A phenylalanine sits among aliphatic and charged side chains in the largely helical binding site on TsaB, the dimerization subunit of the tRNA threonylcarbamoyltransferase complex from Alphaproteobacteria. The binder is a 120-residue nanobody. All structures and all gains or losses in binding are computed, and none has been checked by measurement.

Target sequence: MNIIALDTVAGASSVAVFSGGKKVYNYRKVLDRGHAEVLIPMMKEAISSVSFEFLDLELIAVTVGPGSFTGIRVGLATARSLSVAAKVPVIGVTSFEAVAASITEKEWAGVPVLIALETRRDDFYLQMFNEARARLGEPKAVGSLDIVSYVSDQLGLQTDILVAGDGAERAVSEIGGRSERFKCRLAASLAGPDAIQVAEIAQESHLSGYACLPAEPFYLRAPHVQVPIKSG

Starting nanobody: QVQLVESGGGVVQPGRSLRLSCAASGFIPKYLPSGWYRQAPGKQRELVASILVVFDVPNYADSVKGRFTISRDNSKNTMYLQMNSLKPEDTAVYYCATLVLTEYWVYTYWGQGTQVTVSS

Predicted starting complex, target first:
Amino acid sequence: MNIIALDTVAGASSVAVFSGGKKVYNYRKVLDRGHAEVLIPMMKEAISSVSFEFLDLELIAVTVGPGSFTGIRVGLATARSLSVAAKVPVIGVTSFEAVAASITEKEWAGVPVLIALETRRDDFYLQMFNEARARLGEPKAVGSLDIVSYVSDQLGLQTDILVAGDGAERAVSEIGGRSERFKCRLAASLAGPDAIQVAEIAQESHLSGYACLPAEPFYLRAPHVQVPIKSG
Amino acid sequence: QVQLVESGGGVVQPGRSLRLSCAASGFIPKYLPSGWYRQAPGKQRELVASILVVFDVPNYADSVKGRFTISRDNSKNTMYLQMNSLKPEDTAVYYCATLVLTEYWVYTYWGQGTQVTVSS
């Protein structure tokens, strides 16, 4: 299956292409801003680097958040434009599932996982997963003063936690500074979402026949930026 | 700020051709879909043709497929709609539009429109 995946919601823009069940192209550029300016050239390079043509695409996948308001919109607008042109569906993948998918079975085995993402504020976007890779509790924007209660609410008597995401180091520091209960380990990768995992999830969802997420923005915080409306 | 200026409209007989142009001015936008829309009197605005600029992939409404061709001259920031075998039902105001992505927002720019009238 020919899949293109996009991610622009955090500190990078990334593109991945899968064909025949395997990754055939990926590229990730770390940047503070200008995600829109780099994404289009990255997609052009990605399609020019594979053995199939743009119109041979069968599925488009995109990170829907949480993350930066503008970054989410850039990714969704791009994915929807590809969908119209290629006449193929778009599926959404959350930042949490994308980061969770980067954790290997060996690394995950036997412990719950906390995904901690940066918000450009003092808080975190948080989601826990249990040792079977299932969501544990609700995703939430959580202040640093409340991170221990968020984790405690999900974990009964468990004390060992694997922490991943671009906020993971700060999350471990905040947990350790407020509680001696938890033994936190950092995942091998501390990156935010990557289009590679977005493509992996999209392919797996298609193969399993599992219902895909809609390509709609996933906000944990209401946008407060007003965008001018112009009618031309 | 982007401005779009359509030209090339007019009155023609059925079976004839027109070529519409859409010149973009202002900053050089990074944009995804560009296209032509039309609105006949008493009807909703409808998509006629669009182009995904990055891959040069056109898309057409069924009513115009095979008769109309969308194209773009990258060196002039100009988009065209070649309209062949015109029919009375093609009579409408034609608008060009482009999606602009910036670091801060996503916005669609529209032209003011050009009239196309197909009548005997």

Numbering is sequential along each chain and follows no antibody scheme. At the start, the binder's CDR2 residues L52, V54, F55 and V57 cover a mostly hydrophobic patch around target F54, while CDR3 reaches target R33, R73 and P228.

Trial 1 makes Y104F and T108R in CDR3, and the variant is predicted to bind worse than the start. The original Y104 only grazes target T70, as T108 does target K230. Such light contacts do not explain the loss, and the variant cannot be placed reliably.

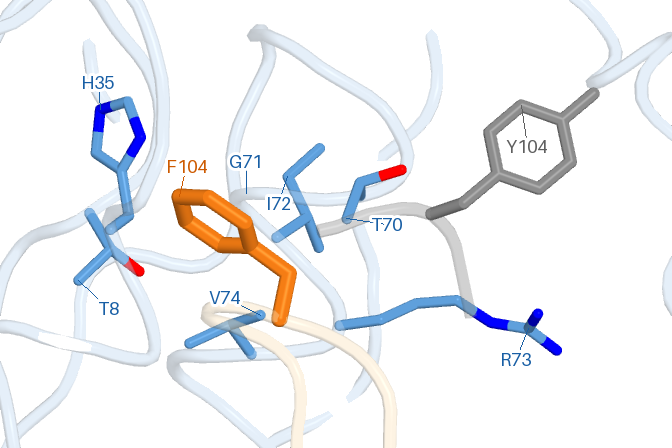
Y104F laid onto the earlier pose near target H35, T70 and R73, with the old side chain gray, the new one orange and target residues blue. Here and below, any dashes link polar atoms that lie close in one sampled model; some don't hold up in repeat predictions, and the text doesn't count them.

Trial 2 puts V106E into CDR3, and predicted affinity decreases. The valine rests against target R73. Glutamate could in principle pair with that arginine, but no dependable pose emerges to show it. The start remains the running best.

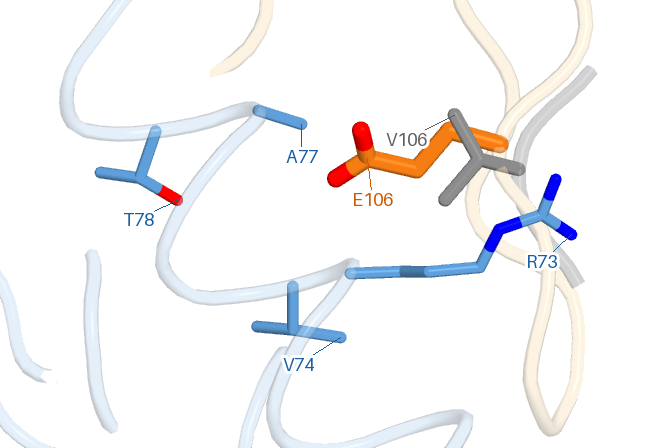
V106E laid onto the earlier pose beside target R73, V74, A77 and T78.

Trial 3, P33T in CDR1, is computed to be strongly favorable and becomes the running best. Proline and threonine both just brush target S81, although binder L52 now packs against that serine too. Replacing proline frees the backbone and restores an amide hydrogen, which may let neighboring residues settle better. The direct contacts hardly account for so large a gain.

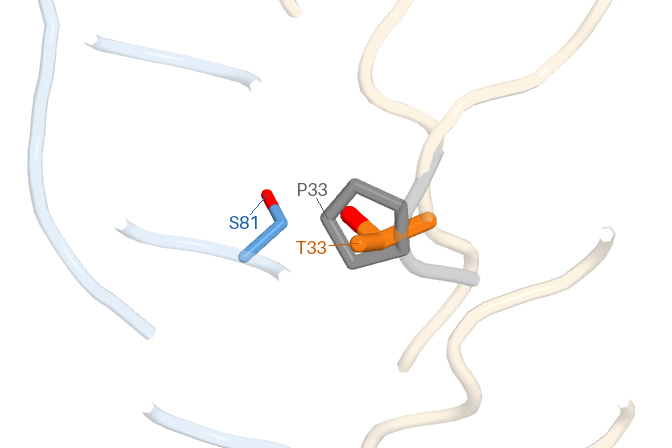
P33T next to target S81.

Trial 4 combines V106A and Y107T in CDR3, leaving predicted affinity about the same, and neither is kept. Alanine trades the valine's packing on target R73 and V74 for a faint touch on A77. Neither residue at binder position 107 holds a lasting contact. The valine's packing therefore seems to contribute little.

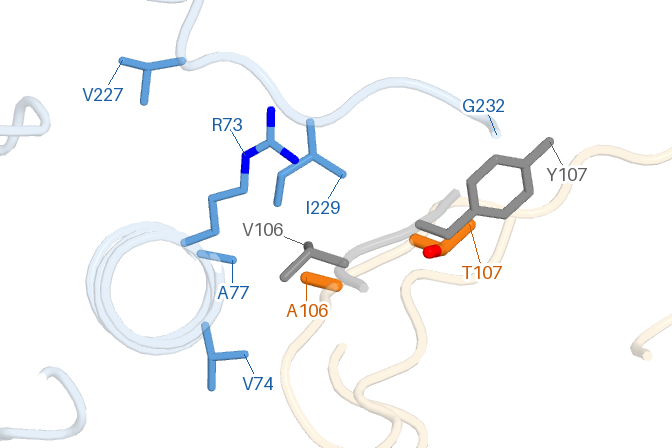
V106A and Y107T with target R73, V74, A77 and V227.

Trial 5 brings L52H and V57Q into CDR2, a pair predicted to destabilize the complex severely. In the running best, L52 lies against target F54, S81, L82 and A85, and V57 against target F54, L55 and A85. The variant has no trustworthy pose. Burying polar groups on this greasy surface probably costs hydration without repaying it in hydrogen bonds, though the two substitutions cannot be judged separately.

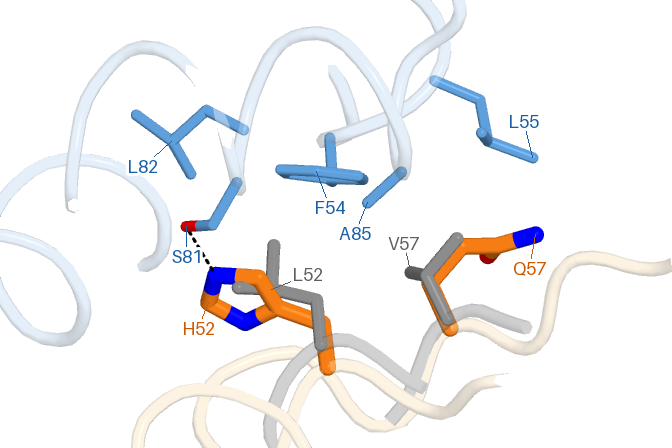
L52H and V57Q with target F54, L55, S81, L82 and A85.

Trial 6 pairs K30N in CDR1 with V106E in CDR3, and predicted affinity increases, so both are carried forward. Where K30 skims target E37, I40 and P41, N30 hydrogen-bonds to the backbone of target A36. E106 exchanges the valine's contact with target V74 for A77, keeps the packing on R73 and adds a salt bridge to it. V106E alone is computed to be unfavorable in trial 2, so its value may depend on T33 or N30 being present. This trial cannot divide the credit.

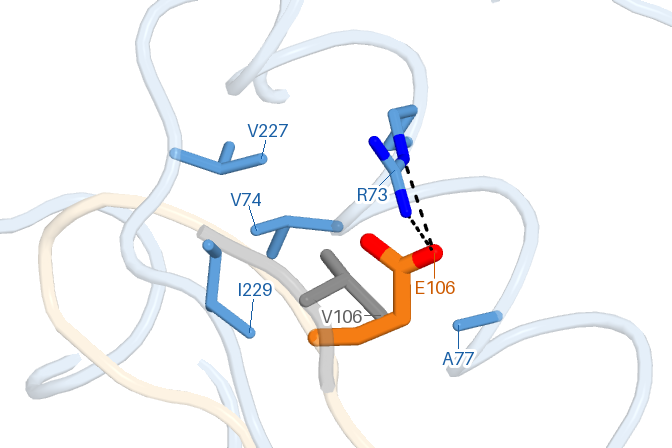
V106E with target R73, V74 and A77.

With L52N and F55Y in CDR2, trial 7 is predicted to bind far worse. L52 normally sits on target F54, S81, L82 and A85, and F55 nestles among target M43, K44, I47, F54 and L82. The new side chains cannot be located with confidence. As in trial 5, added polarity is a plausible cause, here an amide and a hydroxyl facing mostly hydrocarbon.

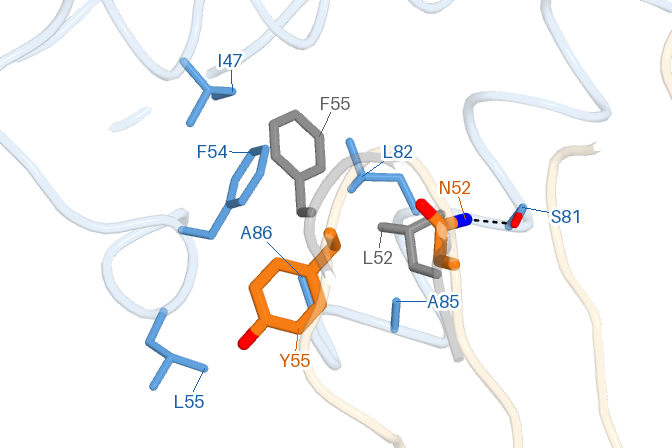
L52N and F55Y with target I47, F54, S81, L82 and A85.

Trial 8 makes F55I and V57I in CDR2, and predicted affinity decreases sharply. The ring of F55 spans target M43, K44, I47, F54 and L82, and V57 meets target F54 and A85, whereas the variant finds no convincing pose. Both replacements are nonpolar, so hydrophobicity alone appears insufficient. A branched isoleucine may fail to fill the ring's space, or the larger residue at 57 may crowd its neighbors.

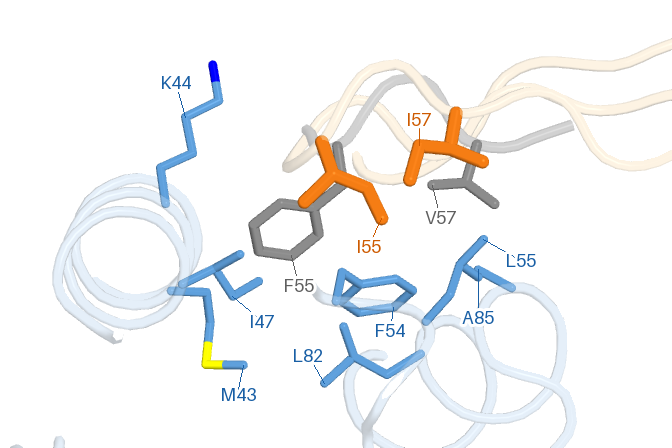
F55I and V57I with target M43, K44, I47, F54, L82 and A85.

Trial 9, W105G in CDR3, is predicted to stabilize the complex and gives the new running best. The tryptophan leans on target V227 and P228, while glycine lightly meets target T70, R73 and V74. Elsewhere, binder L101 gains packing on target V74, and binder E103 loses its salt bridge to target R33. A smaller, more flexible residue may let the loop settle against the helices, outweighing the contacts given up.

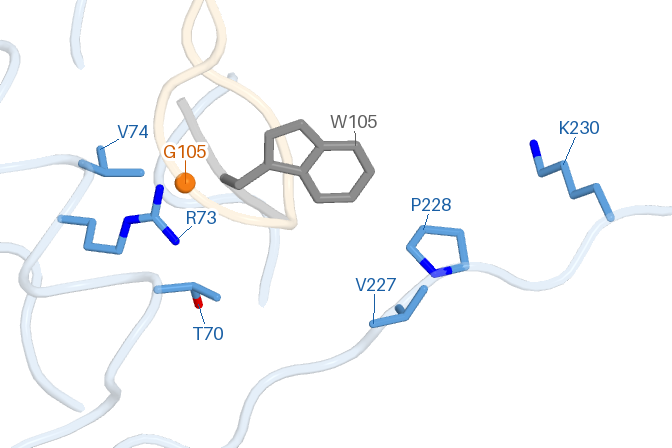
W105G with target T70, R73, V74, V227 and P228.

Trial 10 introduces N30H in CDR1 and is computed to be roughly neutral, so N30 stays. In the current running best, the asparagine makes only glancing contact with target A36, E37 and I40. Histidine packs against E37 to no evident benefit, suggesting that this position bears little load.

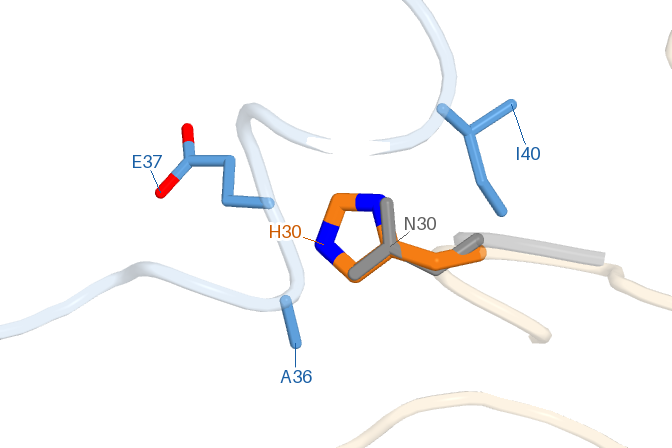
N30H with target A36, E37 and I40.

In trial 11, E103Y and E106Y in CDR3 are together computed to be unfavorable. Binder position 103 stays peripheral, near target A36 and T70 before and R33 and T70 after. Y106 preserves the packing on target R73 and A77 but cannot form the salt bridge, which is the likelier source of the loss.

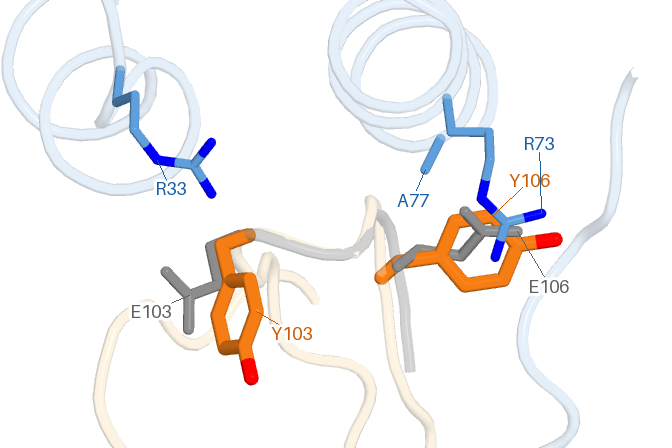
E103Y and E106Y with target R33, R73 and A77.

Trial 12 makes E106L alone, and predicted affinity decreases. Leucine retains contact with target R73 and A77 and adds V74, but the salt bridge is gone. Binder N30 gains a hydrogen bond to the backbone of target E37, and binder E103 packs against that residue. Meanwhile, binder L32 and L101 lose their packing on target A77 and V74, respectively. In this background, the charge pair and the arrangement that accompanies it seem worth more than extra nonpolar contact at 106.

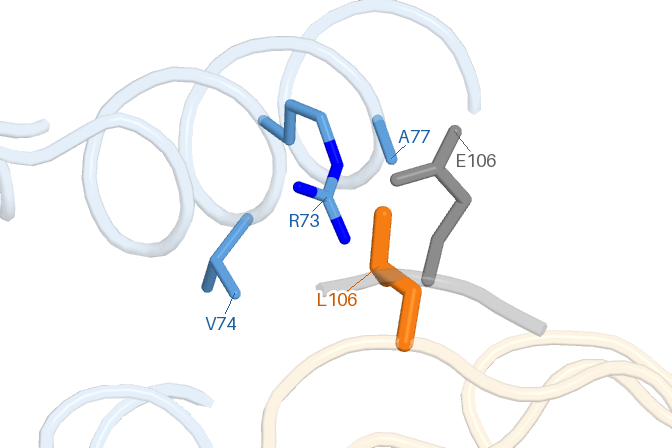
E106L with target R73, V74 and A77.

Trial 13 joins V57I in CDR2 with G105V in CDR3, and the result is predicted to bind worse. I57 adds target L55 to the existing contacts with F54 and A85. V105 grazes target R73 and V74, much as glycine does. Binder E103 regains its salt bridge to target R33, Y104 makes a backbone hydrogen bond to target T70, and framework K65 no longer lies near the like charge of target K87. Against these apparent gains, binder L32 and L101 again come off target A77 and V74. That packing may matter more, though neither substitution is isolated.

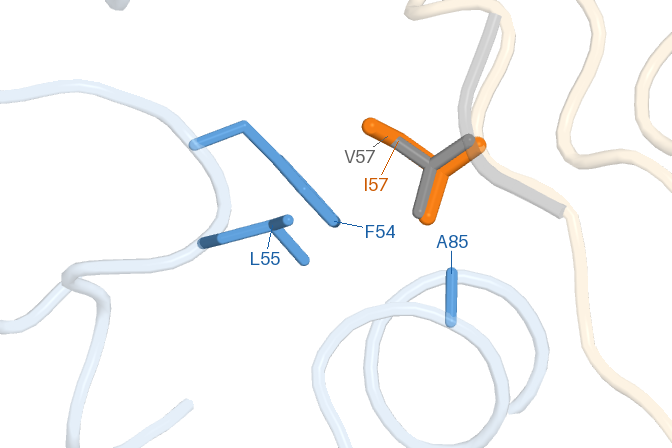
V57I with target F54, L55 and A85.

Trial 14, T102S in CDR3, leaves predicted affinity essentially unchanged and is not kept. Both side chains sit at the fringe of target A36 and V74, so the threonine's methyl group looks dispensable. Binder K65 also parts from target K87, with no visible reward.

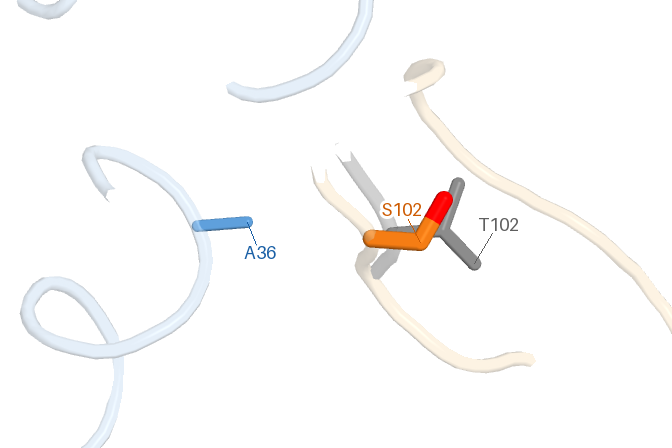
T102S beside target A36.

Trial 15 reverses a CDR3 charge with E103R and is predicted to bind about as well as the running best, which stands. Either residue makes only marginal contact with target A36 and T70, consistent with charge mattering little here. Separation of binder K65 from target K87 again brings no clear gain.

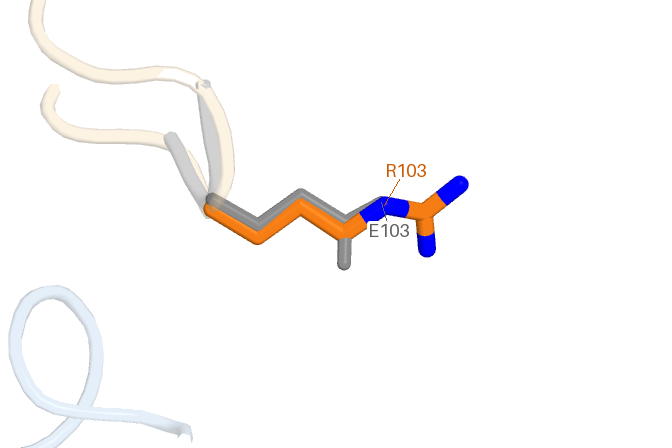
E103R, with no target residue near enough to be drawn.

The overall best is the design from trial 9, which carries K30N, P33T, W105G and V106E. It is predicted to bind far better than the start, and its interface is modelled with confidence.

Final nanobody: QVQLVESGGGVVQPGRSLRLSCAASGFIPNYLTSGWYRQAPGKQRELVASILVVFDVPNYADSVKGRFTISRDNSKNTMYLQMNSLKPEDTAVYYCATLVLTEYGEYTYWGQGTQVTVSS

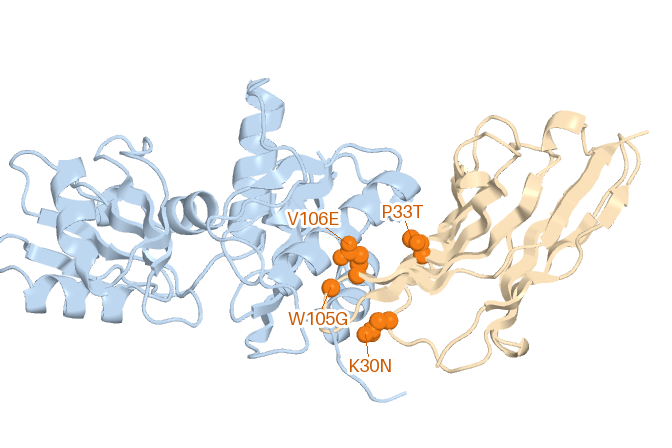
The final complex, with the target pale blue, the binder pale orange and side chains that differ from the start as orange spheres.

For this target, the predictions favor a well-fitted hydrophobic CDR2. Binder L52 and V57 cover target F54 and A85, binder V54 rests on target I40 and K44, and the ring of binder F55 reaches target M43, I47 and L82. The largest predicted losses come from paired substitutions that add polarity or alter shape at 52, 55 and 57, so these are best avoided. Alongside this patch, binder N59 packs against target V84 and hydrogen-bonds to K87, though no trial varies it.

The predictions also favor threonine over proline at binder position 33, glycine at 105, and keeping L32 and L101 against target A77 and V74. With N30 and T33 present, they prefer a glutamate at 106, paired with target R73, to a bulky uncharged residue. Binder positions 30, 102 and 103 tolerate the single substitutions tried, and extra peripheral contacts are not expected to make up for lost packing on the helices.